User: The target is an N-acetyltransferase domain-containing protein: MNMLNYQVVGKTDYASAVEFALYTRHLLFPEIYYGQVPKDLKKFGQYYVNDPLGCFITVKDKNRIIGTIAYRAYDHRFDLNLPLNTVEVIKLFILPEYRRNGIATMLCKMLFSHAEKNEITSLYLHTHPFLPAAEEFWRLQGFDVIKREWIETYDTIHMSKSL
The starting minibinder, 86 residues long, is: MKEELRKQVEELLEEIKKEVNDDTGNDKLKELSDDSFFGLVFVIIQINAEILKEVDPEEGEIYKKYKEKLKELYKKYGKKVDEFDN

Modelled complex:
Amino acid sequence: MNMLNYQVVGKTDYASAVEFALYTRHLLFPEIYYGQVPKDLKKFGQYYVNDPLGCFITVKDKNRIIGTIAYRAYDHRFDLNLPLNTVEVIKLFILPEYRRNGIATMLCKMLFSHAEKNEITSLYLHTHPFLPAAEEFWRLQGFDVIKREWIETYDTIHMSKSL
Amino acid sequence: MKEELRKQVEELLEEIKKEVNDDTGNDKLKELSDDSFFGLVFVIIQINAEILKEVDPEEGEIYKKYKEKLKELYKKYGKKVDEFDN
């Protein structure tokens, strides 16, 4: 019987969490130049572990990370009139062989519970229409669409959830 | 040429895993094409050397040591590396 282990990342999972996040970023966006690594991964602890508006959750099968979800302080880069202390949900990824097993829902449940324990009441994310079933999944998690717009080469769907 | 470099980088990753006493390696990295593997491995090691400085300095020094070993290995095989801009 394979038991999955869900953990909020602390000091013991830094290296493996960053490795998985970089790997999945490569899968999703292979055109990205690696000399310009995202700031949040360069400063992983600052954004996800040591910030009260940060959280990074892993799910492992035995010792191997097979999925993640996270939030970080939202930087209000889009004009969306959201509360100042909104967090941005990001890094939801589950290895393909583990999908459609309720893992994404469990990761969300843990993330939202962690947010509530930290008195966070406003969550934001964006997704794209070319990602099949993503909008439907997030609606099932209690997110509502608050704006649709074209940004660069992609339709962008902005969604929010109140806790 | 690329086959031999690939083998040596994979061996280097196993050495890191042994030194940090960690068997949680990401086997999916080994499934990548050579160019993706070489680039991503260097980025991972470089980031870990940086982020662990204050959190786990002993482990961070291990990653720093292996970052330098990987740079030398890539140079030997003519592979350019992009270090982070400061």
Where do they meet?

Model: All structures and binding changes here are computed, not measured. The binder's third helix lays Leu40, Val43, Ile44, Ile47 and Ile51 along a largely hydrophobic target surface including Tyr14, Val18, Leu22, Tyr23, Tyr34 and Val37. Its second helix also covers target Tyr23, with binder Lys28 forming a salt bridge to target Glu97.

User: Tell me whether D22G affects binding.

Model: It seems to: predicted binding improves, and D22G is carried forward. Neither residue at this loop position contacts the target steadily, and binder Phe84 loses its contact with target Val37, so contacts don't explain the gain. Glycine may let the loop bend more comfortably.

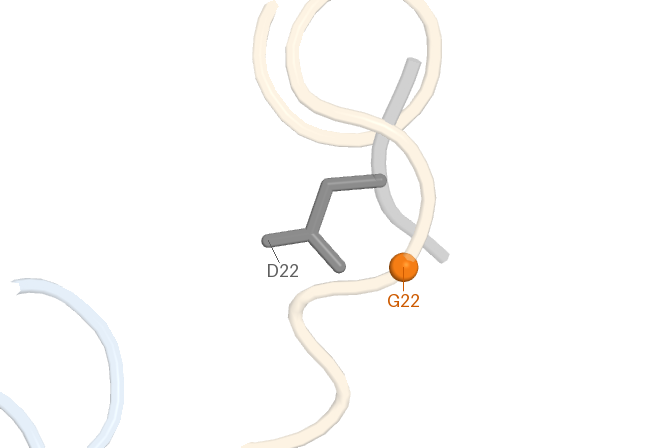
D22G, with the old side chain gray and the new orange; target residues, blue in other close-ups, are too distant to appear. Each close-up shows one of several predicted models, with close polar atoms joined by dashes; some don't hold up in repeat predictions, and the text doesn't count them.

User: What happens when the binder carries G25V?

Model: Predicted binding deteriorates sharply, with no reliable placement on the target. Binder Gly25, in the second helix, only grazes target Glu19. With its present neighbours, it may not accommodate a branched side chain.

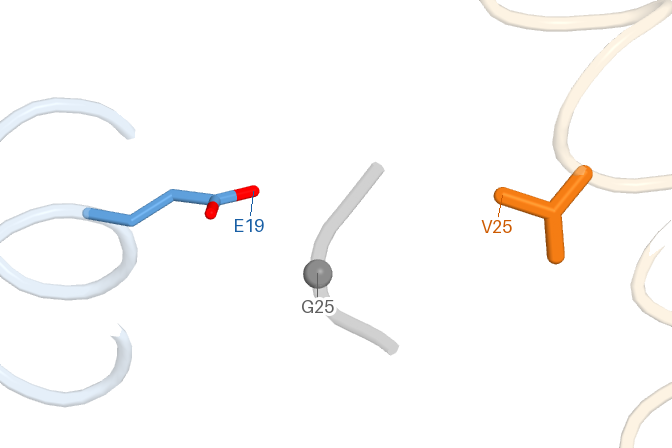
G25V overlaid on the earlier pose, beside target Glu19.

User: Does L32N+I51E gain or lose affinity against the best design so far?

Model: It loses much of its predicted affinity, and its pose is uncertain. Binder loop residue Leu32 ordinarily rests against target Tyr23 and His26, and binder Ile51 against target Tyr14 and Val18. Polar replacements probably suit these patches poorly, though neither mutation is tested alone.

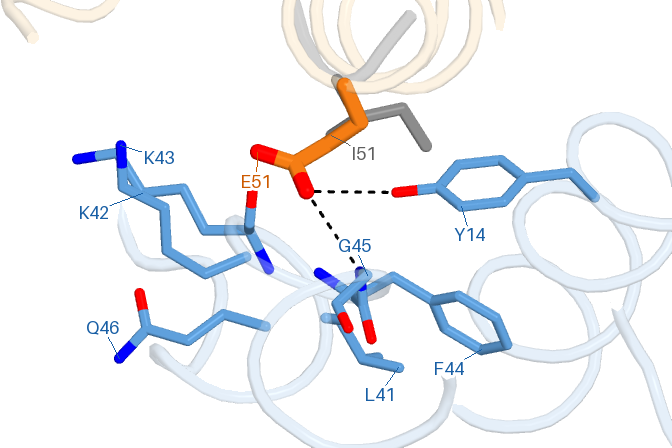
I51E near target Tyr14, Leu41 and Lys42.

User: Does N26L+L40I+N48H affect binding?

Model: It appears to: modelled binding weakens greatly, leaving no dependable pose. Beforehand, binder Asn26 brushes target Glu19, binder Leu40 sits among target Leu22, Tyr23 and Tyr34, and binder Asn48 meets target Ala15. Altered branching or added bulk could spoil the fit.

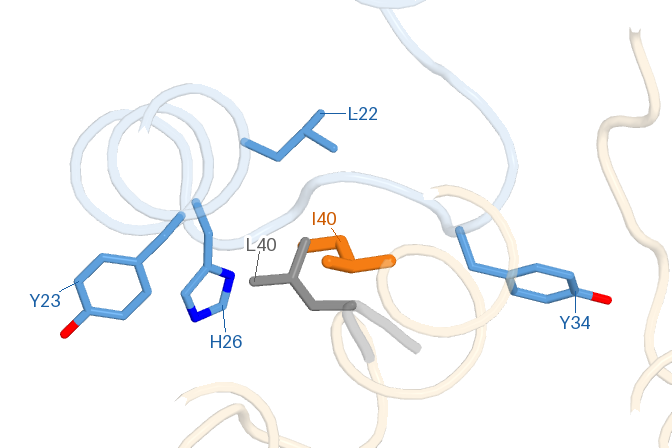
L40I among target Leu22, Tyr23, His26 and Tyr34.

User: What happens with G39L+I44R?

Model: Binding is expected to deteriorate. Binder Arg44 trades isoleucine's packing against target Glu19 and Leu22 for a salt bridge to that glutamate, while binder Leu39 reaches target Tyr33 and Val37. The binder shifts, and its Leu40 and Val43 leave target Tyr34. The new contacts apparently don't compensate.

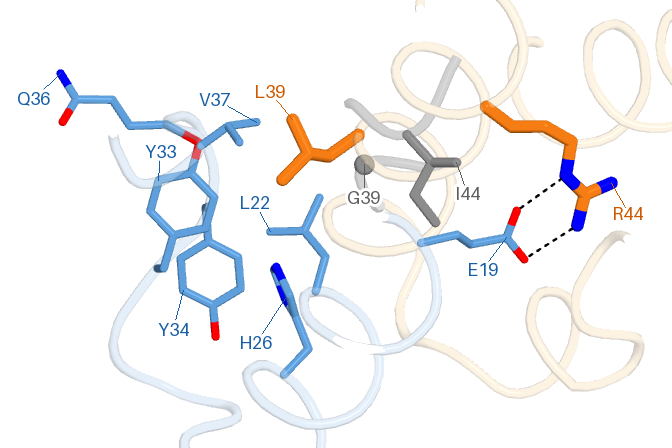
G39L+I44R with target Glu19, Leu22, Tyr33, Tyr34 and Val37.

User: Does the Y63F variant gain or lose affinity?

Model: It loses heavily in the prediction and cannot be placed reliably. Binder Tyr63, in the fourth helix, leans on target Ala15. Phenylalanine lacks only the hydroxyl, suggesting that group matters, although this contact doesn't show why.

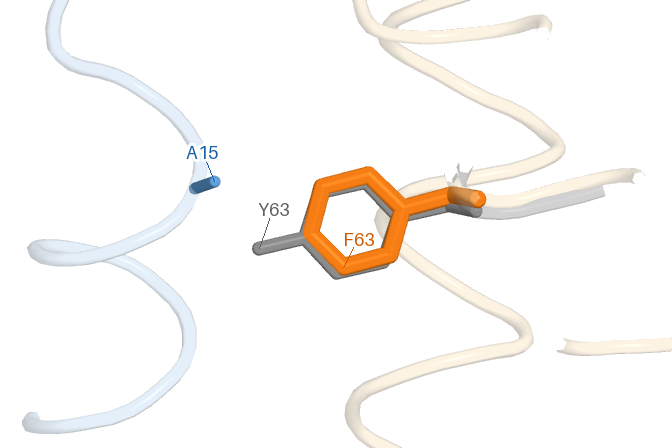
Y63F overlaid on the earlier pose, beside target Ala15.

User: Tell me whether L29M+N48Y changes binding.

Model: It seems to: computed binding is far weaker, with no settled pose. Binder Leu29 normally contacts target Tyr23, and binder Asn48 target Ala15. Tyrosine may crowd the target helix, but its effect cannot be separated from methionine's.

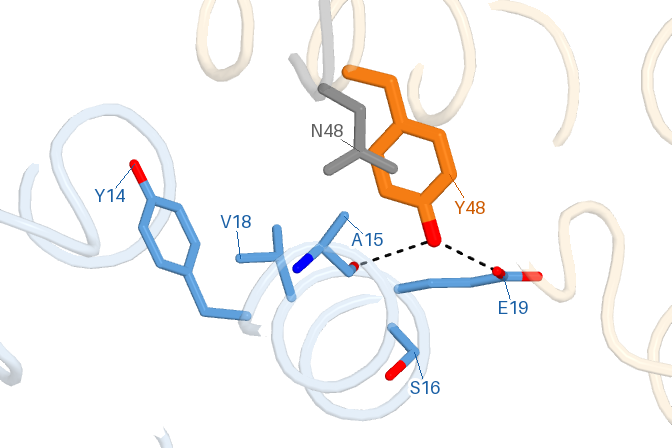
N48Y near target Tyr14, Ala15, Val18 and Glu19.

User: What becomes of binding with L40I+E59Y?

Model: It is predicted to deteriorate severely, and the pose is unresolved. Binder Glu59, in the fourth helix, only skims target Ala15. Both L40I variants fare badly, hinting that leucine's shape suits target Leu22 and Tyr23, but both include other mutations.

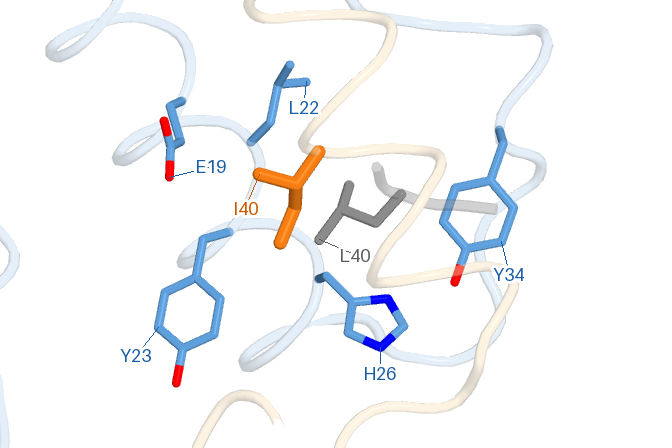
L40I overlaid on the earlier pose, near target Leu22, Tyr23 and Tyr34.

User: Is affinity gained or lost with V43F?

Model: Much predicted affinity is lost, along with any trustworthy pose. Binder Val43 nestles among target Leu22, Tyr34 and Val37, where an aromatic ring may require rearrangement.

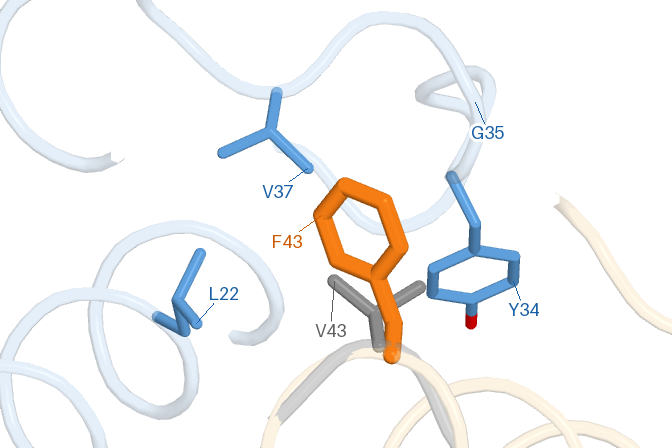
V43F overlaid on the earlier pose, near target Leu22, Tyr34 and Val37.

User: Does N86R affect binding?

Model: Apparently so: predicted binding weakens. The binder's terminal Asn86 touches target Gly35, whereas arginine finds no steady partner, and binder Leu40 loses target Tyr34. The shorter, neutral residue may sit better against this target loop.

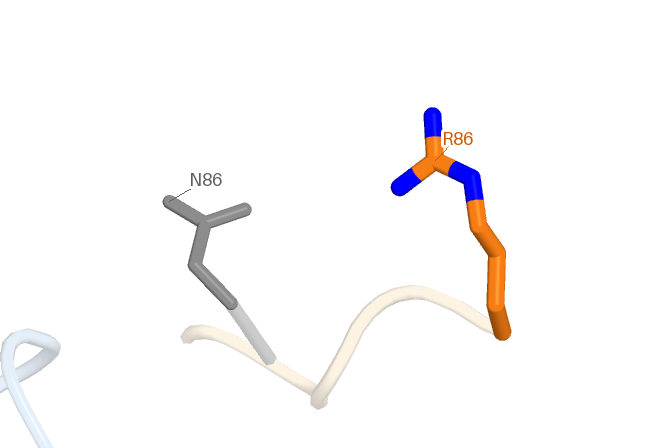
N86R, with the earlier binder overlaid on the new pose and no target residue nearby.

User: What happens when the binder carries L52K?

Model: Modelled binding deteriorates. Binder Leu52, in the third helix, lies against target Tyr14, while lysine merely grazes target Ala15. The binder's tail gains contacts, but its Ile44 loses target Leu22 and its Tyr63 loses target Ala15. Reduced hydrophobic cover plausibly explains the decline.

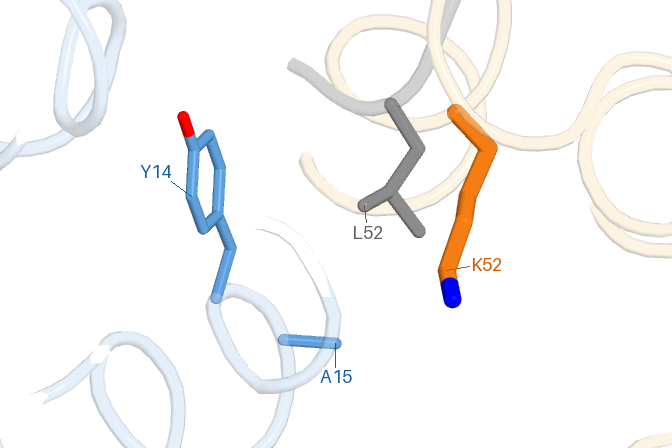
L52K beside target Tyr14 and Ala15.

User: Does L52Q+F84L gain or lose affinity?

Model: It is predicted to lose a great deal, with no clear pose. Glutamine puts another polar group beside target Tyr14, consistent with L52K. Binder Phe84 only brushes target Tyr34, but its replacement may also contribute.

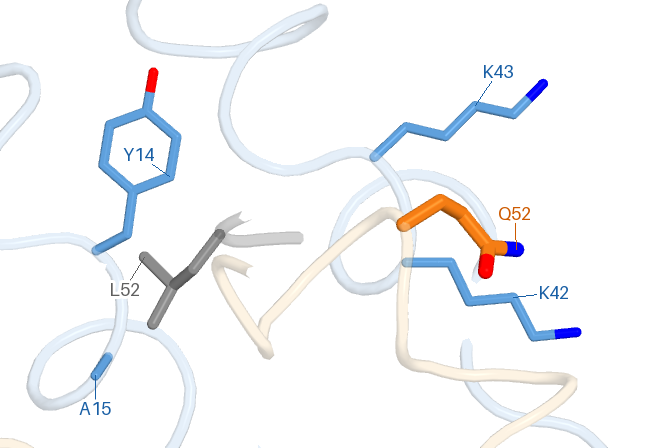
L52Q overlaid on the earlier pose, near target Tyr14, Ala15 and Lys42.

User: Tell me whether K28Q+V43F affects binding.

Model: It seems to: computed binding weakens. Binder Gln28 keeps lysine's packing against target Tyr23 and Leu95, losing both the salt bridge to target Glu97 and a possible repulsion from target Arg64. Binder Phe43 leaves target Tyr34 and adds target Gln36 and Pro38. The ring can therefore fit, though why the pair suffers less than V43F alone is unclear.

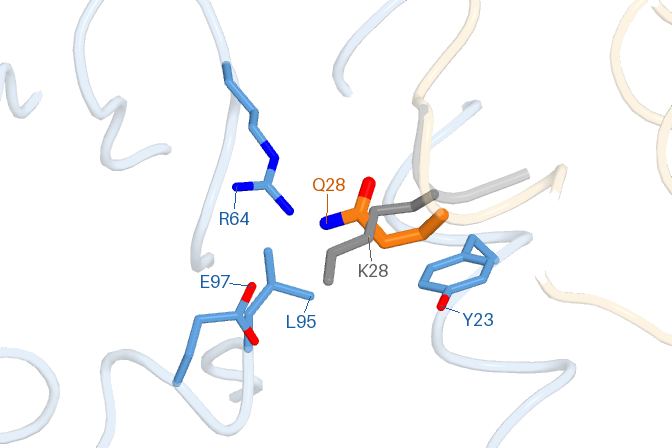
K28Q with target Tyr23, Arg64, Leu95 and Glu97.

User: What happens with D23G+G25V+N26F?

Model: Predicted binding improves greatly, making this the best design so far. Binder Asp23 has no steady partner beforehand; now the backbones of binder Gly23 and Thr24 both hydrogen-bond to target Glu19. Binder Val25 settles against target Glu19 and Tyr23, while binder Phe26, like asparagine, hardly reaches the target. Since G25V alone does badly, context matters: a more flexible loop may make room for valine, though no single mutation can take the credit.

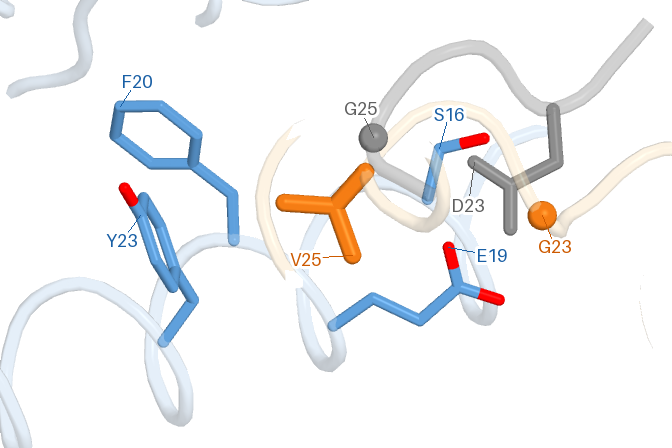
G25V and D23G with target Ser16, Glu19, Phe20 and Tyr23.

User: Does adding T24H+D82M gain or lose affinity?

Model: Predicted affinity falls steeply. Binder Thr24 hydrogen-bonds to target Ser16 and Glu19; histidine keeps neither bond, perhaps being too bulky. Binder residue 82 moves from target Tyr34 to Tyr33, and binder Ser36 loses its hydrogen bond to target His26. Either mutation could contribute.

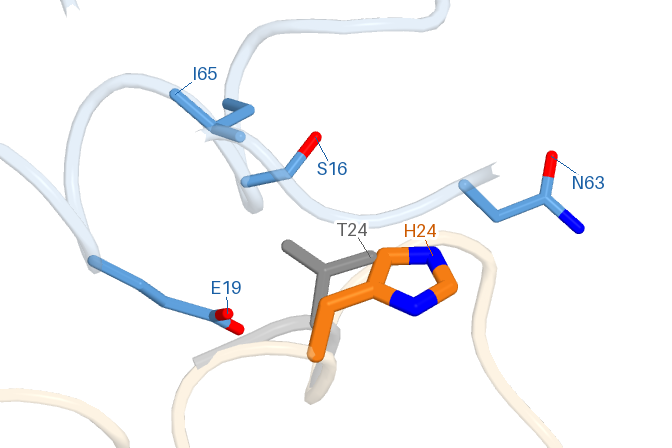
T24H near target Ser16, Glu19, Asn63 and Ile65.

User: Does K80E+D82P affect binding?

Model: It appears to: modelled binding improves, and both mutations are kept. Binder residue 80 has no steady target contact either way, and binder Pro82 rests on target Tyr34 as aspartate does. Contacts leave the gain unexplained; a stiffer tail or altered charge might help.

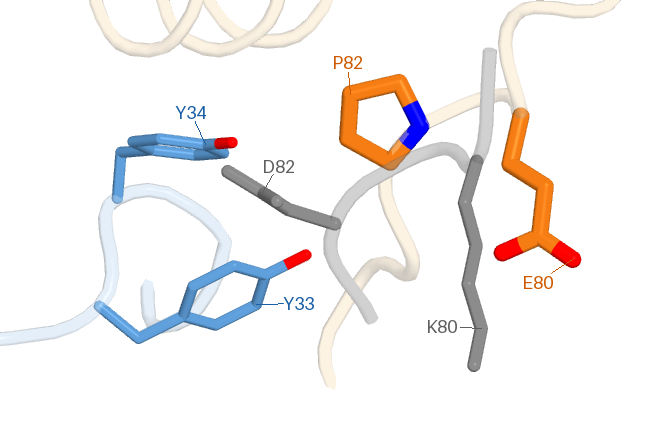
K80E+D82P with target Tyr33 and Tyr34.

User: What happens with G39M+L40H+V43H?

Model: Binding is predicted to deteriorate sharply. Binder Met39 gains packing against target Tyr34, but binder His43 loses it, and binder His40 gives up target Tyr23, keeping only target His26. Binder Thr24 also loses target Ser16, Asn63 and Ile65. Polar histidines probably serve this hydrophobic face poorly.

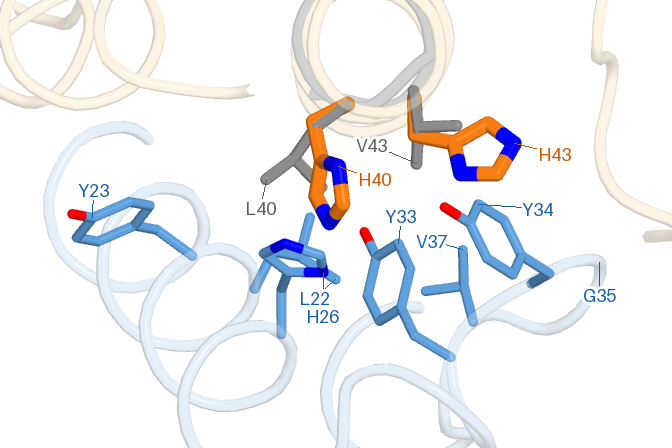
L40H and V43H near target Leu22, Tyr23, His26, Tyr34 and Val37.

User: Which design ranks highest?

Model: D22G+D23G+G25V+N26F+K80E+D82P, which has a confidently modelled interface and is predicted to bind far better than the start: MKEELRKQVEELLEEIKKEVNGGTVFDKLKELSDDSFFGLVFVIIQINAEILKEVDPEEGEIYKKYKEKLKELYKKYGKEVPEFDN

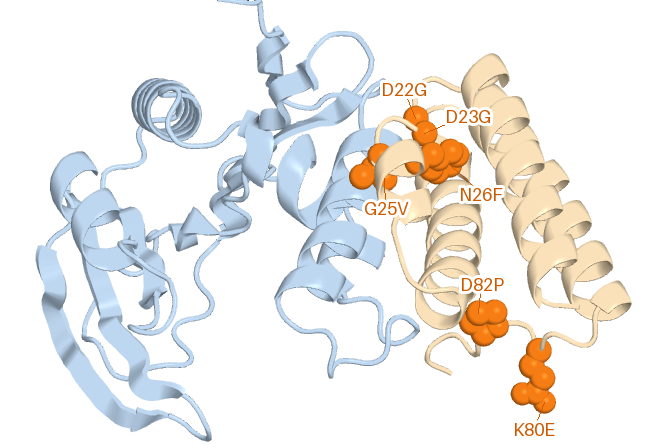
The final complex, target pale blue and binder pale orange, with side chains that differ from the start as orange spheres.

User: What does this target want from a binder?

Model: The predictions favor an aliphatic face, binder Leu40, Val43, Ile44, Ile47 and Ile51, against the target's Tyr14 to His26 helix and adjoining loop, with leucine retained at binder position 52. Binder Val25, Leu29 and Leu32 surround target Tyr23, and binder Lys28 pairs with target Glu97.

They also favor glycines at binder positions 22 and 23, followed by threonine hydrogen-bonding to target Ser16. Target Glu19 accepts hydrogen bonds from that loop's backbone and from binder Asn48 and Tyr63. Binder Val25 is favored only alongside Gly23 and Phe26, and the tail does better with Glu80 and Pro82 together.

The predictions argue against polar or bulkier replacements on the hydrophobic face, and against removing the hydroxyl of binder Tyr63. Rings at binder positions 24 and 48 also look unfavorable, though that evidence comes only from combined mutations.